The starting design was a helical minibinder of 93 residues, directed at a PIN domain-containing protein from a Poribacteria bacterium. The structures and binding outcomes described here all came from computation, and none was measured experimentally.

Target sequence: MYLDTCCLNRLFDDQTQVRIRQETEAVKIILARFFTTQWKWVISTVLVNEVRKTPNKTLRAEMEILLDLADQNITVGAIETARAAHLESLGFKWLDALHIACAESGEADILLTTDDRMLRRAKRSYLQLRVRVENPYVWFQEVSEHEHTSFVRG

Starting design: GLAAKARAIKARYGPKLQELLRRYLGKNTKLLIPLMILAAFEIRVEFDELKRQARRQFGGGRARAIVADLDRAEEPALEPHQRAINAQVRVLQ

In silico complex, binder last:
């Protein structure tokens, strides 16, 4: 599973809006599950570089510690750059295309983003992608519904 | 009010930190550190919500004074988690 920069930044964002609070709660639970379950966390050098721009020193250091515990860190190379250029020709912004290319190179089943434009573009180009792109709150609600319907409660 | 809610945050998260230490200290530092960091983020989100409530409920100078009080209350609420995180990071290194 791969989370983009805006997805992780929900932890730093203003919680005034209900949507932002819902997305933040989903991101927090998902991050905890990387350490408490068998869920695989894929990150990239794109993501690390964006996190290093976080102004608050304490928040930056804590997020960098979490990133260092990820299962796989994809280094952007020629493969990812060429793939991102193709995705850009399909209408993705360059940075979003790099995130998708890294998620694909890491064999992530899903890329989570809070960027609605990226989500719409991914829906239009779904046959061209090797990773599902979804909102963290929507995806987590879907997972919770399946677990609830199939889960025996103690 | 908001001051009581701020005290309640500190009171809830102290026992949560002690439970994480009880379960994982000296047993699974790879799990303990990230869970303490995520708990610190929870505290920040709760204080951020209180500051937003203060700005919505009160005007100008009064809102700024209450937010300043909430900033001062946030530091000691976070400090036990930050100290425990730093201690465990040093153990790993």
């Amino acid at each position: 599973m791969y989370l983009d920069t805006c997805c992780l930044n929900r932890l730093f964002d203003d919680q005034t809006q209900v949507r932002i609070r819902q997305e933040t709660e989903a991101v927090k639970i998902i991050l905890a599950r990387f350490f408490t379950t068998q869920w695989k966390w894929v990150i990239s050098t794109v993501l690390v570089n964006e996190v290093r721009k976080t102004p608050n020193k304490t928040l930056r250091a804590e997020m960098e510690i979490l990133l260092d515990l990820a299962d796989q860190n994809i280094t952007v190379g020629a493969i990812e750059t060429a793939r991102a250029a193709h995705l850009e020709s399909l209408g993705f912004k360059w940075l979003d295309a790099l995130h998708i290319a890294c998620a694909e190179s890491g064999e992530a089943d899903i890329l989570l983003t809070t960027d609605d434009r990226m989500l719409r573009r991914a829906k239009r180009s779904y046959l061209q992608l090797r990773v599902r792109v979804e909102n963290p709150y929507v995806w987590f609600q879907e997972v919770s519904e399946h677990e609830h319907t199939s889960f025996v409660r103690g | 009010g908001l001051a009581a809610k701020a005290r309640a945050i500190k009171a809830r998260y102290g026992p949560k930190l002690q439970e994480l230490l009880r379960r994982y200290l000296g047993k699974n530092t790879k799990l303990l550190i990230p869970l303490m960091i995520l708990a610190a983020f929870e505290i920040r989100v709760e204080f951020d919500e209180l500051k937003r409530q203060a700005r919505r409920q009160f005007g100008g100078g009064r809102a700024r004074a209450i937010v300043a009080d909430l900033d001062r209350a946030e530091e000691p609420a976070l400090e036990p988690h930050q100290r425990a995180i730093n201690a465990q990071v040093r153990v790993l290194q």

The binder lay with its second helix across a largely helical face of the target. Binder L31, P34, L35, I37, L38 and F41 covered a mostly hydrophobic stretch that included target L11, F12, L31, A32, F35, L59, I65, L66 and L69. Further along, binder V45 met a target loop at Q15. Salt bridges joined binder E42, R44, E49 and R52 to target K28, E62, R21 and D14, respectively.

## Design 1: position 42

Mutating E to L at position 42 gave a poorer predicted binder. The glutamate had rested against target K28 and formed a salt bridge with it. Leucine kept the packing but could not pair with the charge, and the binder shifted on the target. The lost bridge may have helped hold the helix in place.

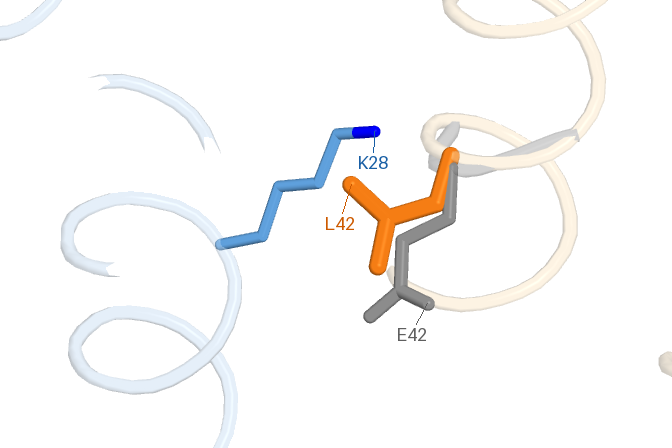
E to L at position 42 beside target K28, with the old binder laid onto the new pose, the old side chain gray, the new one orange and the target blue. Each close-up shows one of several predicted models, with close polar atoms joined by dashes; the text goes by what most predictions agree on, which may be fewer bonds.

## Design 2: position 42

With E to R at position 42, the design was expected to be a much weaker binder. No reliable bound arrangement emerged. Arginine put a positive charge where glutamate had paired with target K28, so repulsion was a plausible cause.

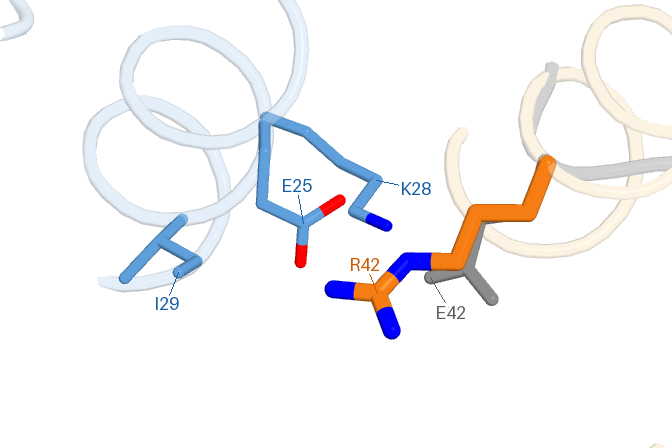
E to R at position 42, laid onto the earlier design's pose, with target E25, K28 and I29.

## Design 3: position 45

The modelled interface improved with V to I at position 45. Valine had touched target Q15, whereas isoleucine lay against target T24 and K28. Its extra carbon probably helped it reach their nonpolar portions in this pose. This became the best design so far.

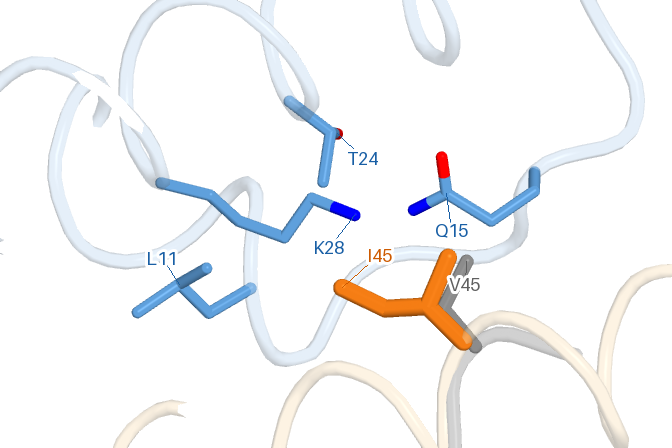
V to I at position 45, with target L11, Q15, T24 and K28.

## Design 4: positions 44 and 82

Combining R to A at position 44 with Q to R at position 82 produced a far poorer predicted binder, whose placement was uncertain. Binder R44 had leaned on target L59 and paired with E62, neither of which alanine was likely to reach. Binder Q82, in the third helix, had only grazed target T58 and E62. Either mutation could have contributed.

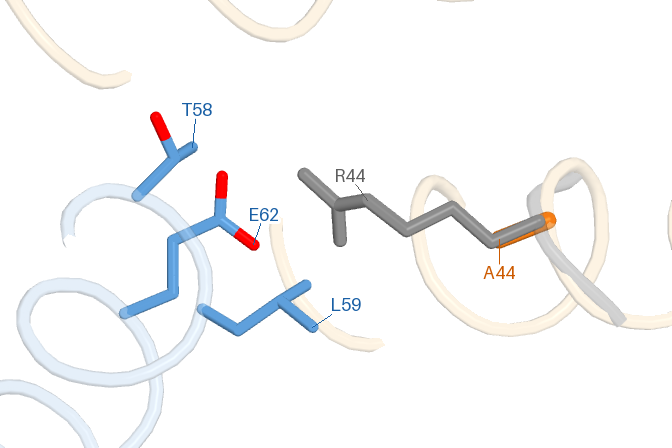
R to A at position 44, laid onto the earlier design's pose, with target T58, L59 and E62.

## Design 5: positions 15 and 81

P to A at position 15 and H to Y at position 81 together gave a design expected to be a stronger binder. Neither position, in the first and third helices respectively, touched the target consistently before or after, so contacts did not explain the gain. Alanine suits a helix better than proline and may have steadied the fold, but the mutations were not separated. Both were carried forward in the best design so far.

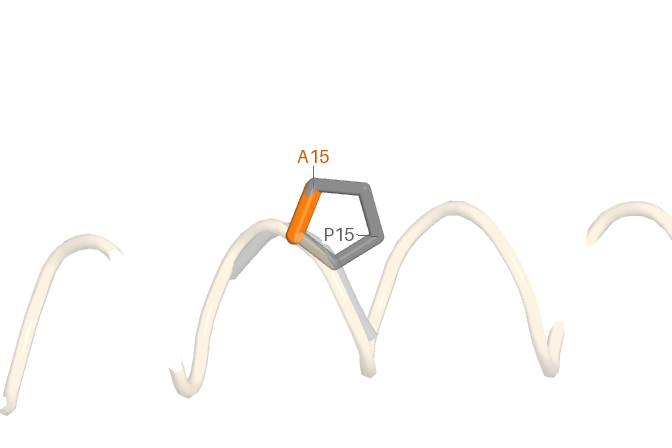
P to A at position 15, with no target residue near enough to draw.

## Design 6: positions 35 and 45

When L to Y at position 35 was paired with I to V at position 45, the modelled interface deteriorated sharply. Tyrosine packed against target T36, which leucine had only brushed. Valine gave up isoleucine's hold on target T24 and K28, keeping just faint contact with Q15 and T24. Binder F41 also lost target L59, while binder D48 gained a hydrogen bond to the target Q15 backbone but came near the like charge of D14.

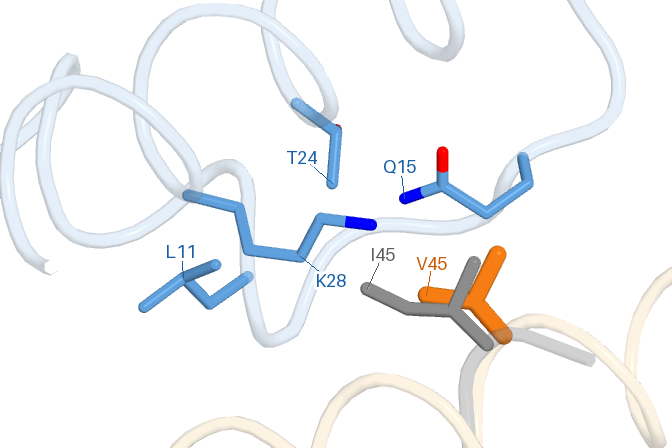
I to V at position 45, with target L11, Q15, T24 and K28.

## Design 7: position 38

L to S at position 38 made a much poorer predicted binder, with no dependable pose. Leucine had sat against target L31 and A32, in the middle of the hydrophobic stretch. Small, polar serine probably left that surface poorly covered.

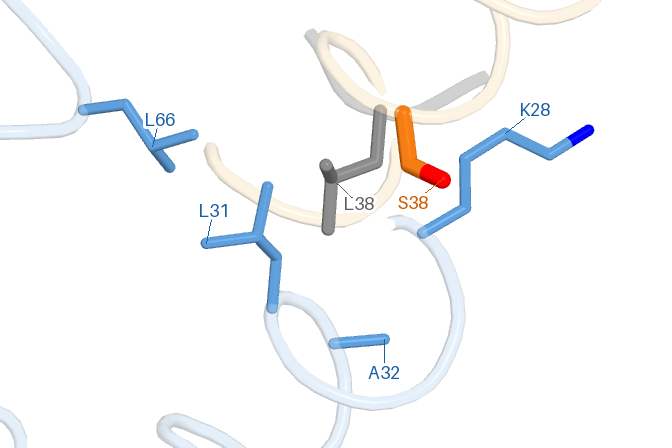
L to S at position 38, with target K28, L31, A32 and L66.

## Design 8: positions 42 and 44

A design carrying E to A at position 42 and R to A at position 44 was expected to be a far weaker binder. It could not be placed with confidence. In the best design so far, binder E42 packed against target K28, while R44 touched target L59 and bridged to E62. The alanines removed long side chains from both flanks of the helix, and their individual costs remained unknown.

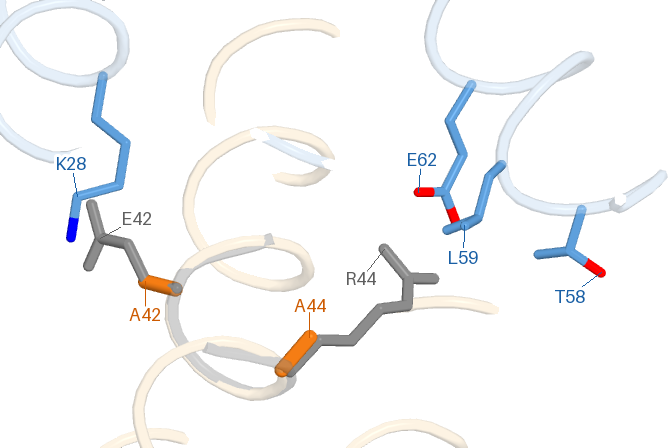
E to A at position 42 and R to A at position 44, laid onto the earlier design's pose, with target K28, T58, L59 and E62.

## Design 9: positions 45 and 52

The modelled interface deteriorated after I to E at position 45 and R to W at position 52. Glutamate exchanged isoleucine's packing on target T24 and K28 for a salt bridge to K28, but also sat near acidic target E25. Tryptophan kept arginine's contact with target T16 and removed a positive charge near target R21, which now paired with binder E49. Lost packing and repulsion from E25 may have outweighed the new bridges, although neither mutation was tested alone.

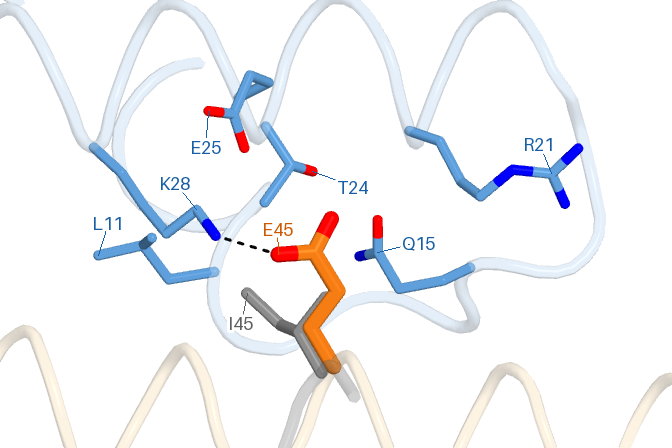
I to E at position 45, with target L11, Q15, R21, T24, E25 and K28.

## Design 10: positions 31 and 44

L to V at position 31 with R to M at position 44 left predicted binding about the same. Valine only skimmed target F35 and T36, where leucine had packed on F35. Methionine lost arginine's contact with target L59 and its bridge to E62, lightly touching T58 and E62 instead. Binder I45 also lost its packing, but new contacts, including binder I33 with target L69 and binder F41 with target M63, may have compensated. The E62 bridge thus appeared dispensable in this combination, which was not kept.

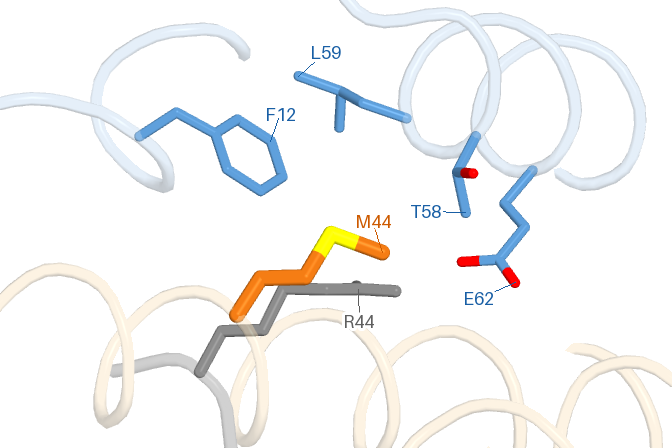
R to M at position 44, with target F12, T58, L59 and E62.

## Design 11: position 45

On its own, I to V at position 45 yielded a poorer predicted binder. Packing against target T24 and K28 dwindled to a light touch on T24, supporting the value of isoleucine's reach in this pose. The setback was smaller than in design 6, suggesting that the tyrosine at binder position 35 had added to the loss there.

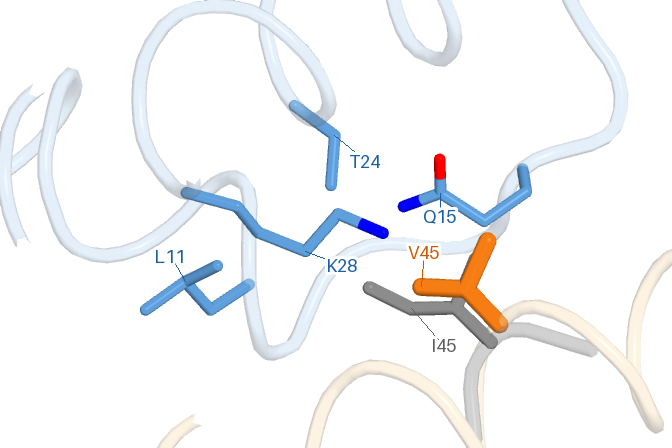
I to V at position 45, with target L11, Q15, T24 and K28.

## Design 12: positions 37 and 52

With I to K at position 37 and R to S at position 52, the design was expected to be a much weaker binder. Its position on the target was unresolved. Binder I37 had nestled against target E62, I65 and L66, while R52 had touched target T16 near the like charge of R21. Placing charged lysine against I65 and L66 seemed the likelier problem, despite the nearby E62, but the serine could also have mattered.

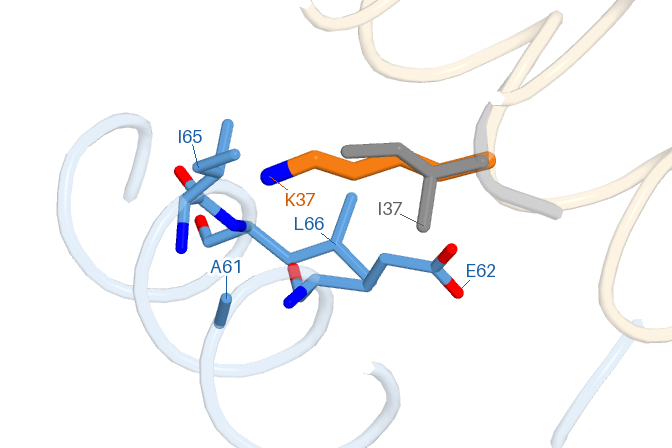
I to K at position 37, laid onto the earlier design's pose, with target A61, E62, I65 and L66.

## Design 13: positions 34 and 45

P to T at position 34 together with I to V at position 45 gave a far better predicted binder. Proline had contacted target F35 and L69, whereas threonine packed against target L31, F35 and L66. Position 45 moved from target T24 and K28 to F12 and Q15. Binder N28 gained a hydrogen bond to the target F35 backbone, binder K30 settled against F35, and binder L38 left target L31 and A32 for L11 and K28.

Because the valine alone had been unfavorable, the gain pointed to position 34, either by itself or in combination. Proline lacks a backbone amide hydrogen, and replacing it may have let the helix seat differently. Both mutations were carried forward in the best design so far.

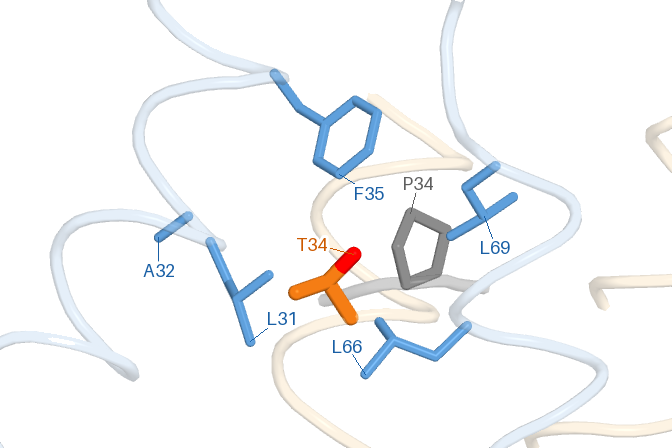
P to T at position 34, with target L31, A32, F35, L66 and L69.

## Design 14: position 36

The modelled interface was essentially unchanged by M to L at position 36. Although this position lay in the binding helix, neither side chain made lasting contact with the target. Methionine was retained.

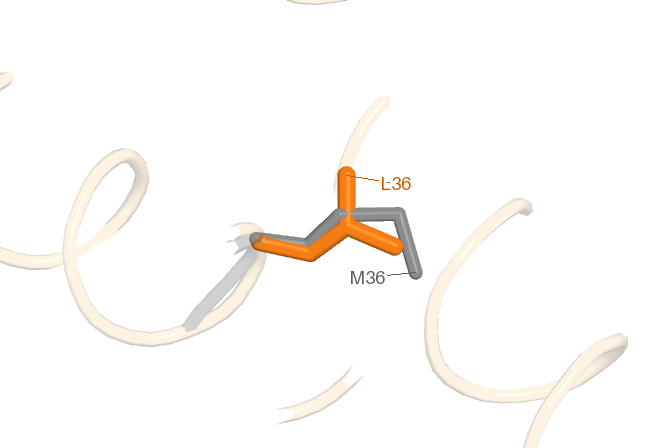
M to L at position 36, with no target residue near enough to draw.

## Design 15: positions 30 and 38

K to V at position 30 plus L to Y at position 38 caused the modelled interface to deteriorate greatly. Valine preserved lysine's contacts with target F35 and L69. Tyrosine kept leucine's contacts with target L11 and K28 and added hydrogen bonds to the backbone of K28 and A32. However, binder I33, T34 and I85 lost target L69, L31 and I65, respectively. The bulky ring may have disturbed the surrounding fit, though its effect was not separated from the valine's.

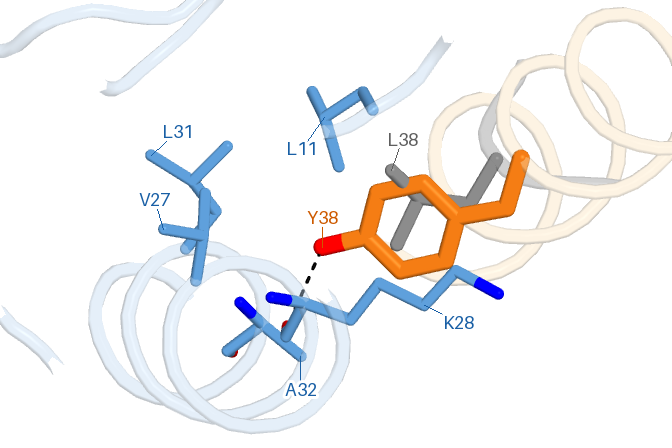
L to Y at position 38, with target L11, V27, K28, L31 and A32.

## Design 16: position 34

Changing T to V at position 34 made no real difference to predicted binding. Valine, similar in shape to threonine, met the same target residues, L31, F35 and L66. This suggested that a compact side chain on a regular helical backbone mattered more than the hydroxyl group. Threonine stayed.

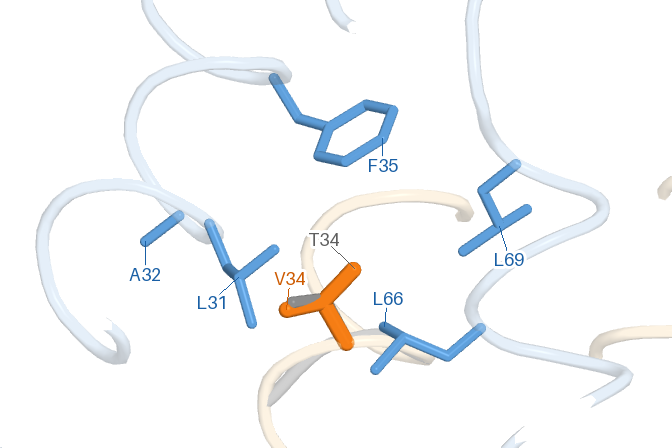
T to V at position 34, with target L31, A32, F35, L66 and L69.

## Design 17: positions 41 and 82

F to T at position 41 with Q to M at position 82 was expected to bind about as well as the best design so far. Phenylalanine had spanned target L11, F12, L59, E62 and M63, while threonine reached only L11. Methionine packed on target T58, where glutamine had just grazed T58 and E62. That modest addition did not readily explain why losing the ring was tolerated. Neither mutation was kept.

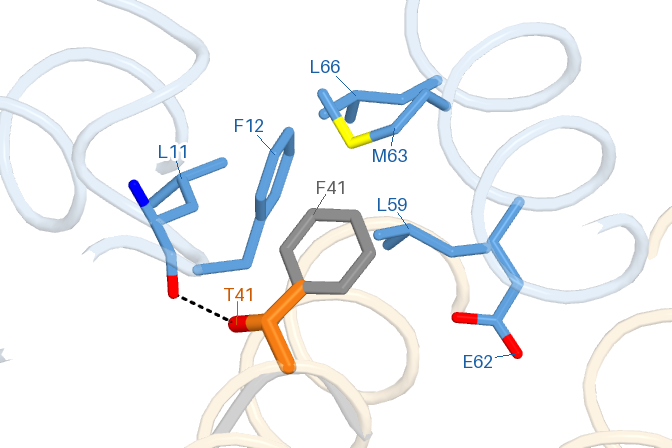
F to T at position 41, with target L11, F12, L59, E62, M63 and L66.

## Design 18: positions 30 and 42

Introducing K to E at position 30 and E to A at position 42 resulted in a far poorer predicted binder. No convincing pose was found. Binder K30 had lain against target F35 and L69, probably through its long nonpolar stem, and glutamate would bring a charge closer to that surface. Alanine removed the salt bridge between binder E42 and target K28. The result agreed with earlier losses at position 42, without showing which mutation cost more.

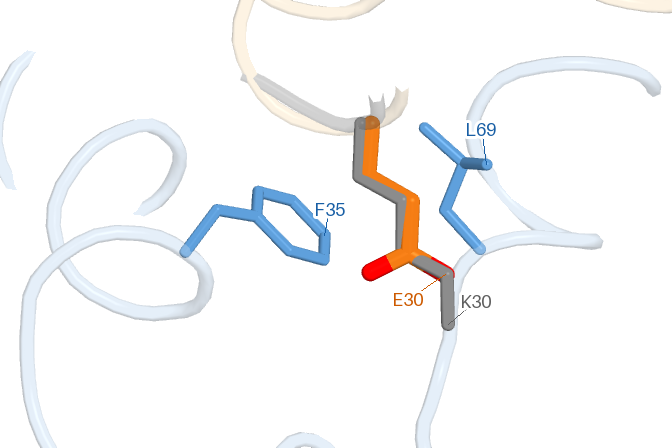
K to E at position 30, laid onto the earlier design's pose, with target F35 and L69.

## What the predictions favor

Design 13 was the best overall, a far better predicted binder than the start, with a confidently modelled interface. It carried P to A at position 15, P to T at position 34 and H to Y at position 81, while position 45 had returned to valine.

Final design: GLAAKARAIKARYGAKLQELLRRYLGKNTKLLITLMILAAFEIRVEFDELKRQARRQFGGGRARAIVADLDRAEEPALEPYQRAINAQVRVLQ

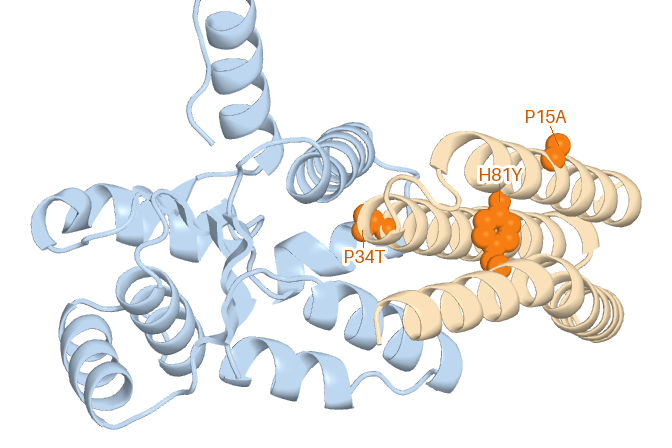
The whole final complex, with the target pale blue, the binder pale orange and the side chains that differ from the start as orange spheres.

The predictions favored a helix laid closely along the target's hydrophobic face. At binder position 34, compact threonine or valine suited target L31, F35 and L66. Isoleucine at binder position 37 covered target I65 and L66, and leucine at 38 fitted against L11 and K28. Binder K30, L31 and I33 extended the packing around target A32, F35, T36 and L69, and binder I85 and V89 supported it at I65.

The clearest charge preference was for glutamate at binder position 42, opposite target K28, since every design that replaced it was a poorer predicted binder. Position 45 favored a branched hydrophobic residue, with isoleucine preferred in the earlier pose and valine sitting against target F12 and Q15 in the final one. Binder F41 and R44 made broad contacts around target L59 and E62, yet each was replaceable in one paired design.

The predictions argued against proline at binder position 34, serine at 38, and leucine or arginine at 42. On the less certain evidence of paired mutations, they also discouraged glutamate at 30 or 45, lysine at 37, alanine at 44 and tyrosine at 35 or 38. Added hydrogen bonds or salt bridges did not improve the modelled interface when they came at the expense of nearby hydrophobic packing.